# Reading the interface between a minibinder and a DUF2190 family protein

The starting design is a 69-residue minibinder that lays a helix and a β-strand against its target, a DUF2190 family protein from Pseudomonadota. All structures and binding effects described here are inferred by computation, not observed in experiments.

Target sequence: MKTQAISLLTLSVLLAQDTLKGAWVTATGETPSGQAPLLGVTDTDGKQGQMVSVTAIGTASMNLKDIATSPVKQGDVVVYDGTMMVVPQSQLASYEGKVVGVVLYDAHQDSHAEILIR

Starting binder: SEIYEEMMKVAYEEAEEAVDYLKELGVVDKDDHSLEFLDAEMDGDTLTAKFKINFKNGKQPMGIKVVNQ

Structure prediction before any mutation:
């Protein structure tokens, strides 16, 4: 993008299974598994066979259920290495190449975290 | 108008670049595609453009929304 930077890219994706708002999905609407490339974070709840909006560039509200077991802090990194996790920025070197986002504001693990995707 | 047409040309170019970017990341297959215009709107300095991405191999089309500032 030479003349203007994209600040938000969302895509309409057909869900392969029921998916809650704030979940990572692949381009085929599947839950992340193995080394499959991730498209982004769902903007709404959706059922299998429904089109939902997915944020691929920009900020998104990521559901922390099953991802974080304690509060997350601004600057923590979101990593995917077969499992989605949030780790302190001090551990970044251990996850080189696995970072999918950065936590923008402190958040409780029972809620969502605003993240900058990538 | 000339202004609207220039905006539409830019929007198409940026959408094509966005799709190419997603292909480079490996998130979207590198198959040939076409863009079908759906809607574009300016609000101040912010452009919102929506397209439908059609793939020639018959894969599921995708909607795309690009927001620029």
């Amino acid at each position: 993008m030479k003349t203007q930077a994209i600040s938000l890219l969302t895509l309409s994706v057909l869900l392969a299974q029921d998916t809650l708002k704030g979940a990572w999905v692949t381009a085929t609407g599947e839950t992340p598994s193995g080394q499959a490339p991730l498209l982004g974070v769902t903007d709404t709840d959706g059922k299998q066979g429904q089109m939902v909006s997915v944020t691929a560039i920009g900020t998104a509200s990521m559901n922390l259920k099953d991802i974080a077991t304690s509060p997350v802090k601004q600057g923590d990194v979101v990593v995917y290495d077969g499992t989605m996790m949030v780790v302190p920025q001090s551990q970044l070197a251990s996850y080189e190449g696995k970072v999918v986002g950065v936590v923008l504001y402190d958040a409780h693990q029972d809620s969502h975290a605003e993240i900058l995707i990538r | 108008s000339e202004i609207y047409e220039e905006m539409m040309k830019v929007a198409y170019e940026e959408a094509e670049e966005a799709v190419d970017y997603l292909k480079e990341l490996g998130v979207v297959d590198k198959d040939d595609h076409s863009l079908e215009f759906l809607d574009a709107e300016m609000d101040g300095d912010t452009l919102t453009a929506k397209f439908k991405i059609n793939f020639k191999n018959g894969k599921q089309p995708m909607g795309i929304k690009v927001v620029n500032q």

The binder's third strand pairs with a target strand, as neighbours do in a β-sheet. Backbone hydrogen bonds join binder Gly63 to target Ser12, binder Lys65 to target Thr10, and binder Val67 to target Ser7 and Leu8. Between them, binder Met62, Ile64 and Val66 rest against target Leu11, Leu9 and Ile6, respectively, while binder Asn68 and Gln69 reach target Gln4.

The binder's first helix adds mostly hydrophobic contacts. Its Ala18 and Leu22 meet target Leu9, its Leu22 also meets target Leu11, and its Glu17 and Tyr21 lie against target Met1 and Ile57, respectively. In the following loop, binder Val27 covers target Pro37, Leu38 and Leu39. Every change below is made to the binder, and each mutant is compared with the running best, initially this design.

## I53V

I53V is far inferior by the score and is dropped. Binder Ile53, on the second strand, only grazes target Leu11, yet with valine the binder cannot be placed reliably. So slight a contact hardly explains the result; the shorter side chain may instead weaken the binder's own packing.

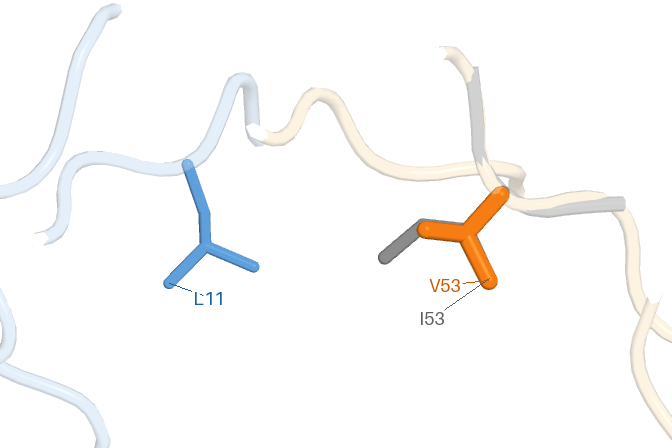
I53V is overlaid on the earlier pose near target Leu11, with the old side chain in gray, the new one in orange and the target in blue. Only one of the repeated predictions is pictured each time, with dashes for its possible hydrogen bonds; the text follows the consensus of the predictions, so the two can differ.

## V27L

The predicted effect of V27L is strongly negative, so valine stays. It sits against target Pro37, Leu38 and Leu39, whereas the mutant has no dependable docking position. Leucine is also hydrophobic, but it is longer and branches farther from the backbone, suggesting that shape matters in this loop.

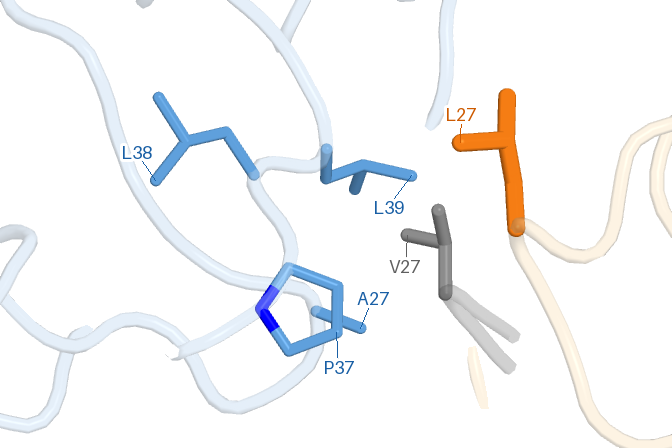
V27L is shown beside target Ala27, Pro37, Leu38 and Leu39.

## E14T/K65R

E14T/K65R is inferior by the score and is not adopted. Binder Glu14 brushes target Gln4 and Ile6, and binder Lys65 pairs with the backbone of target Thr10; the mutant's placement is uncertain. Threonine suits a helix less well than glutamate, but this pair cannot show which change is responsible.

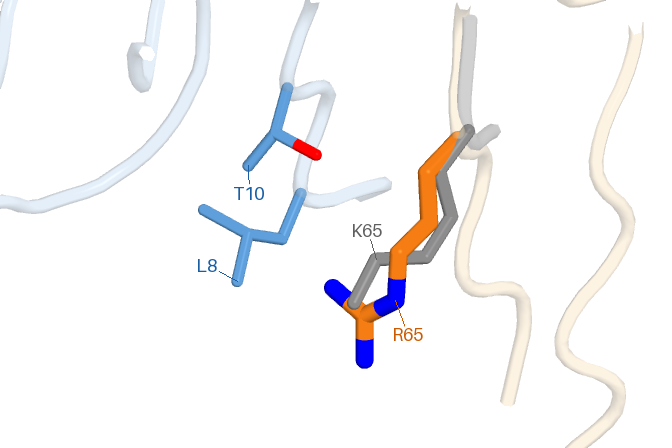
K65R appears with target Leu8 and Thr10.

## Y21L/I53L

Y21L/I53L is about level by the score, leaving the running best unchanged. Binder position 21 trades its contact with target Ile57 for a light touch on target Leu9, and binder Leu53 makes no lasting contact. Binder Val27 gains target Ala27 and loses target Leu38, while binder Leu22 and Ile64 come away from target Leu9. Leucine preserves isoleucine's volume, which may be why position 53 tolerates it here.

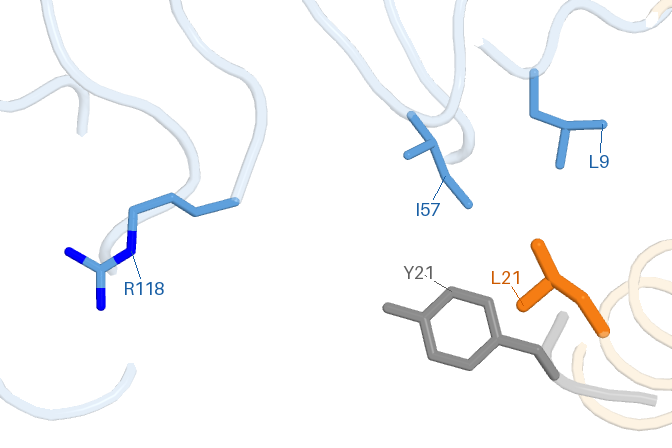
Y21L is drawn with target Leu9, Ile57 and Arg118.

## N68V

For N68V the predicted effect is strongly negative, and the change is discarded. Binder Asn68, ending the third strand, lies against target Gln4; with valine, no trustworthy complex emerges. A polar amide may suit that polar neighbour, or the local backbone shape, better than a branched hydrocarbon does.

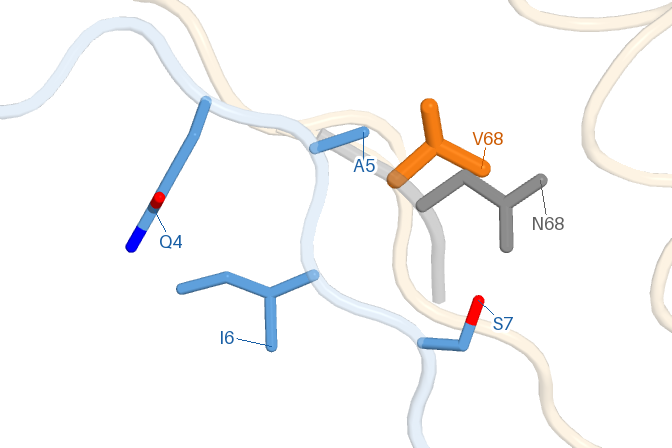
N68V is shown near target Gln4, Ala5, Ile6 and Ser7.

## I53F/P61N

By the score, I53F/P61N is inferior, so the starting design remains the running best. Binder Ile53 and Pro61 make only glancing contact with target Leu11 and Met51, respectively, and the mutant's position is unresolved. Phenylalanine could crowd the binder's interior, or losing proline could loosen the loop before the pairing strand.

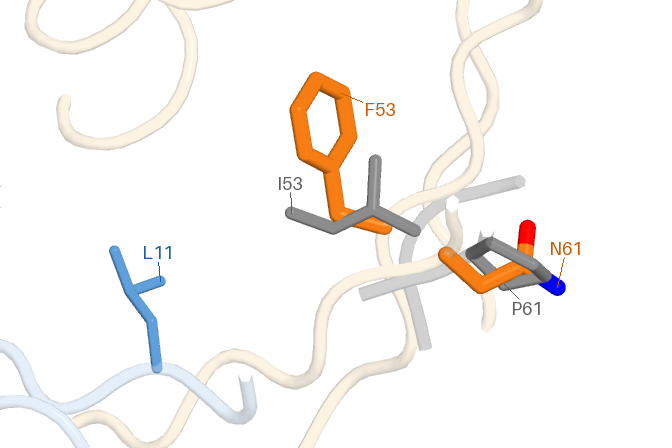
I53F/P61N is shown with target Leu11.

## Y21R/G63A

Y21R/G63A has a negative predicted effect and is set aside. Binder Tyr21 leans on target Ile57 and binder Gly63 bonds to the backbone of target Ser12, but the mutant's model is too uncertain to trace either contact. Arginine brings charge toward a hydrophobic surface, and alanine restricts the backbone more than glycine. Either could contribute.

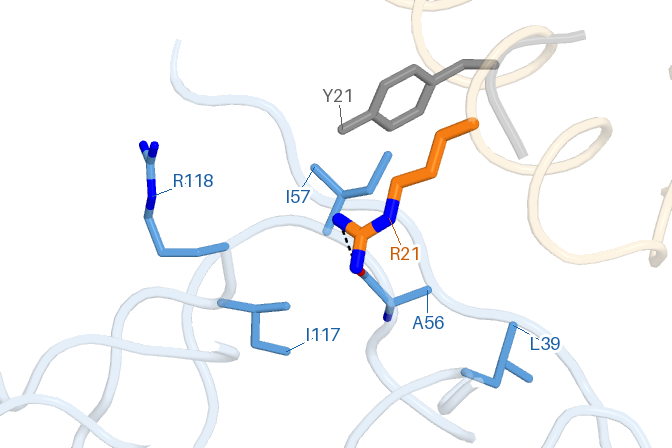
Y21R appears among target Leu39, Ala56, Ile57, Ile117 and Arg118.

## V27W/V67F

V27W/V67F is far inferior by the score, and both valines are retained. Binder Val27 covers target Pro37 through Leu39, while binder Val67 both bonds to and rests against target Leu8. With aromatic rings at these sites, the binder finds no convincing position. Excess bulk is a plausible cause, at either site or both.

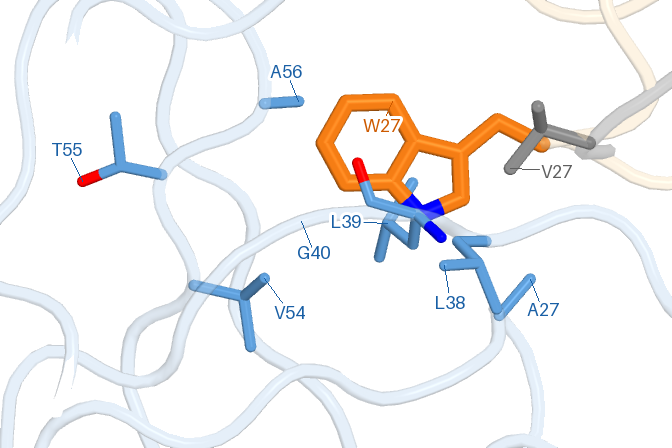
V27W is overlaid on the earlier pose, near target residues including Ala27, Leu38, Leu39 and Ala56.

## K23M/K65R

K23M/K65R is superior by the score and becomes the running best. Binder Arg65 keeps the backbone pairing with target Thr10 and adds hydrogen bonding to that residue, a natural role for its long side chain and guanidinium group. Binder position 23, on the helix, has no steady target contact as lysine or methionine.

The binder also shifts. Its Val27 gains target Ala27 and its Gln60 gains target Met51, while its Tyr21, Leu22 and Val27 lose their packing against target Ile57, Leu9 and Leu38, respectively. The added bonding is an attractive explanation, but K65R also occurs in the inferior E14T/K65R, and neither change here is tested alone.

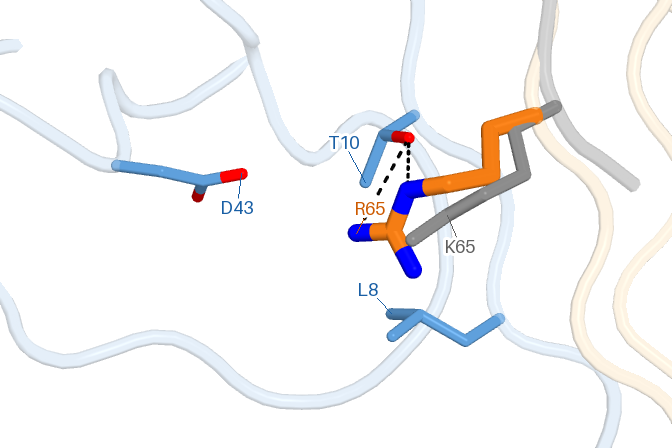
K65R is drawn beside target Leu8, Thr10 and Asp43.

## G63Q/V67I

The predicted effect of G63Q/V67I is negative, and it is not carried forward. Binder Gln63 preserves the hydrogen bonds to target Ser12, and binder Ile67 keeps its backbone bond to target Leu8 while adding packing there. These contacts do not explain the decline. Both replacements of Gly63 so far occur in inferior mutants, though each comes with another change.

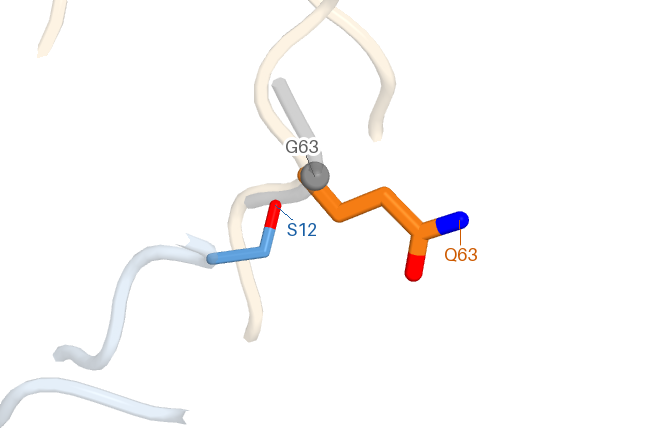
G63Q is shown opposite target Ser12.

## R65Y

R65Y proves far inferior by the score, so arginine remains. In place of binder Arg65's bonding to target Thr10, tyrosine gives no reliable arrangement of the complex. This single change shows that the side chain matters even where the backbone does the pairing. The site may favor a flexible, positive residue such as lysine or arginine, perhaps because target Asp43 is nearby.

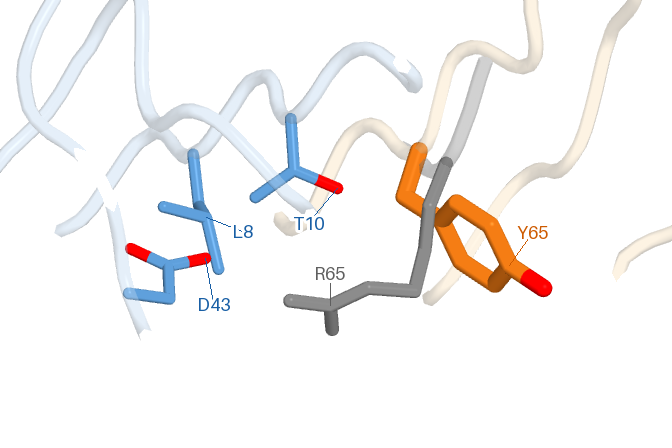
R65Y appears with target Leu8, Thr10 and Asp43.

## A18F/M62L

With A18F/M62L, the predicted effect is strongly negative and the running best stands. Binder Ala18 fits against target Leu9, while binder Met62 now only skims target Ser12 and Val13. The mutant cannot be docked with confidence. A phenyl ring in place of a methyl could push the helix away, although M62L may also play a part.

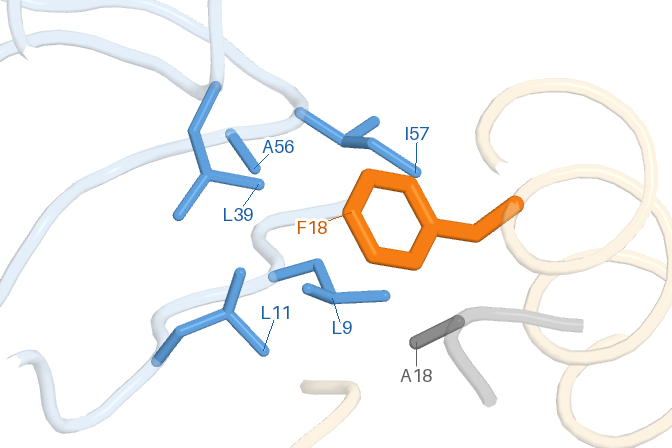
A18F is shown among target Leu9, Leu11, Leu39, Ala56 and Ile57.

## V66F/Q69S

The predicted effect of V66F/Q69S is roughly neutral, and neither change is kept. Where binder Val66 brushes target Leu8 and Leu9, phenylalanine settles against target Ser7 and Leu9. Binder Ser69 pairs with the backbone of target Ile6, where glutamine has no steady contact in the running best. Binder Tyr21 gains packing against target Leu39, but binder Arg65 loses its added bond to target Thr10, so gains and losses may cancel.

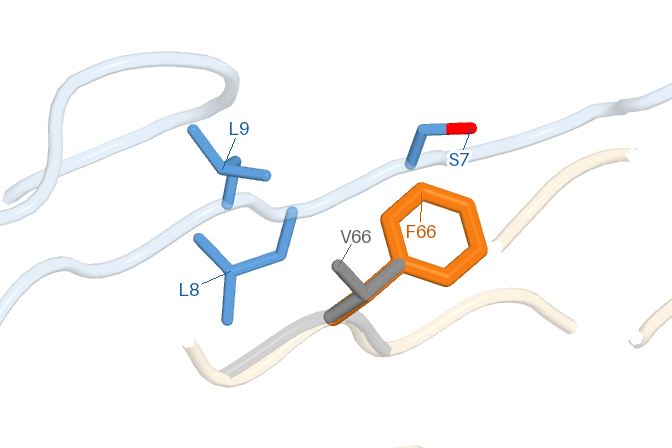
V66F is drawn with target Ser7, Leu8 and Leu9.

## Y21W

Y21W is superior by the score and joins K23M/K65R in the running best. Binder Tyr21 only grazes target Leu38 and Leu39, whereas tryptophan lies firmly against target Leu39 and Ala56. Because the change comes alone, it takes the credit. Its larger ring probably spans a hydrophobic patch that tyrosine and leucine cover less well and that charged arginine suits poorly.

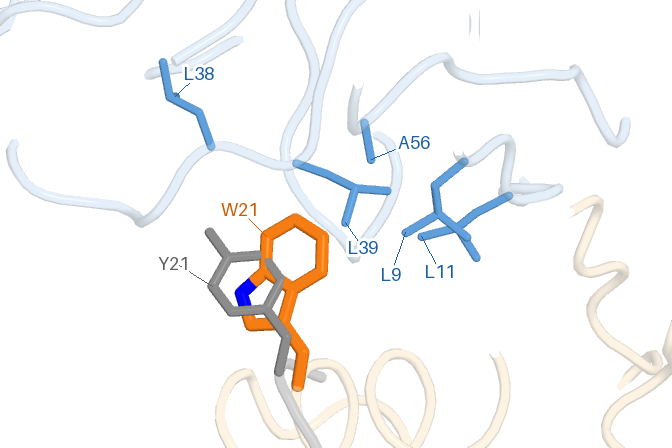
Y21W is shown with target Leu9, Leu11, Leu38, Leu39 and Ala56.

## P61S/I64A

By the score, P61S/I64A is far inferior, and it is discarded. Binder Pro61 lightly touches target Ser12 and Met51, and binder Ile64 presses against target Leu11; the mutant has no well-defined placement. Alanine removes most of that hydrophobic side chain, while serine makes the preceding loop more flexible. Either could unsettle the strand.

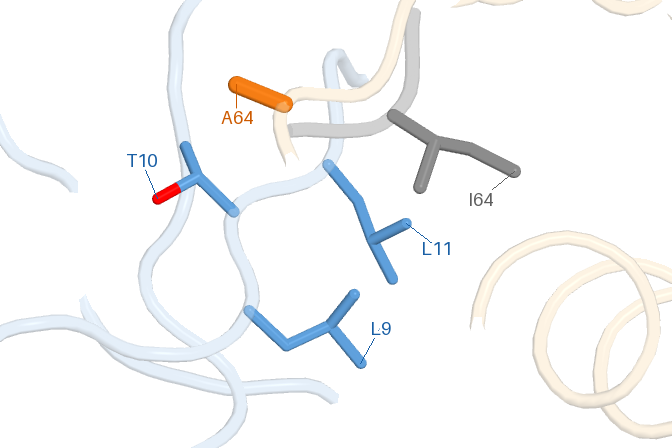
I64A is overlaid on the earlier pose beside target Leu9, Thr10 and Leu11.

## H33Y/F51W

H33Y/F51W has a positive predicted effect and becomes the running best. Binder positions 33 and 51, on the first and second strands, have no steady target contact before or after, and binder Leu22 loses its packing against target Leu11. The contacts therefore do not explain the gain. Larger aromatic residues might support the binder's own fold, but that is conjecture.

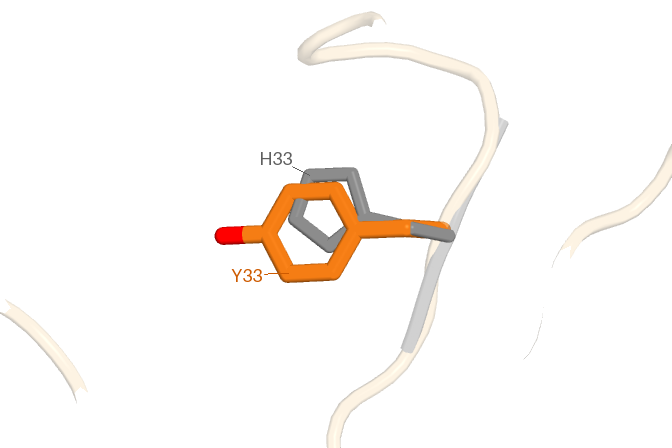
H33Y is shown with no target residue close enough to draw.

## The resulting design and what the target favors

The overall best carries Y21W/K23M/H33Y/F51W/K65R. It is far superior to the starting design by the score, and its interface is predicted with confidence.

Final binder: SEIYEEMMKVAYEEAEEAVDWLMELGVVDKDDYSLEFLDAEMDGDTLTAKWKINFKNGKQPMGIRVVNQ

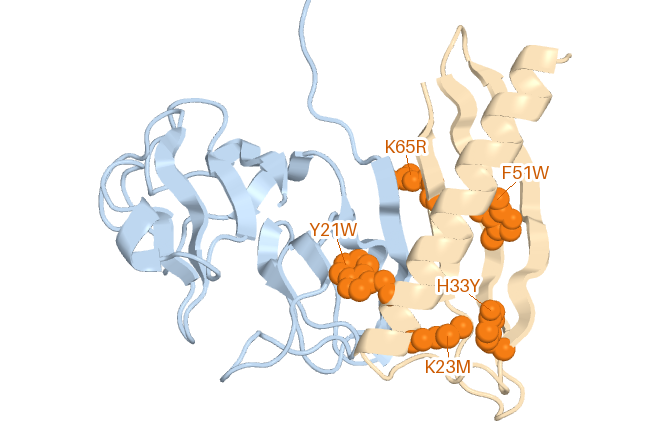
The whole final complex shows the target in pale blue, the binder in pale orange and the side chains that differ from the start as orange spheres.

The predictions favor a binder that extends the target's sheet, with binder Gly63, Arg65 and Val67 pairing with target Ser12, Thr10 and Leu8. Along this strand, they favor a long, positive hydrogen-bond donor at 65. Paired changes suggest, less firmly, keeping glycine at 63, valine at 67 and isoleucine at 64 against target Leu11. Just before the strand, binder Gln60 rests on target Met51.

Beside the strand, the predictions favor hydrophobic side chains of well-matched size: a broad aromatic at binder 21 over target Leu39 and Ala56, a compact valine at 27 against target Ala27, and probably a small residue at 18 against target Leu9. Binder Leu25 completes this surface against target Ala27 and Pro37.

The clearest changes to avoid in the binder are lengthening Val27 to leucine, shortening Ile53 to valine, and placing tyrosine at 65 or valine at 68. Residues with little or no target contact also move the predicted outcome in both directions, so the fold behind the interface deserves attention too.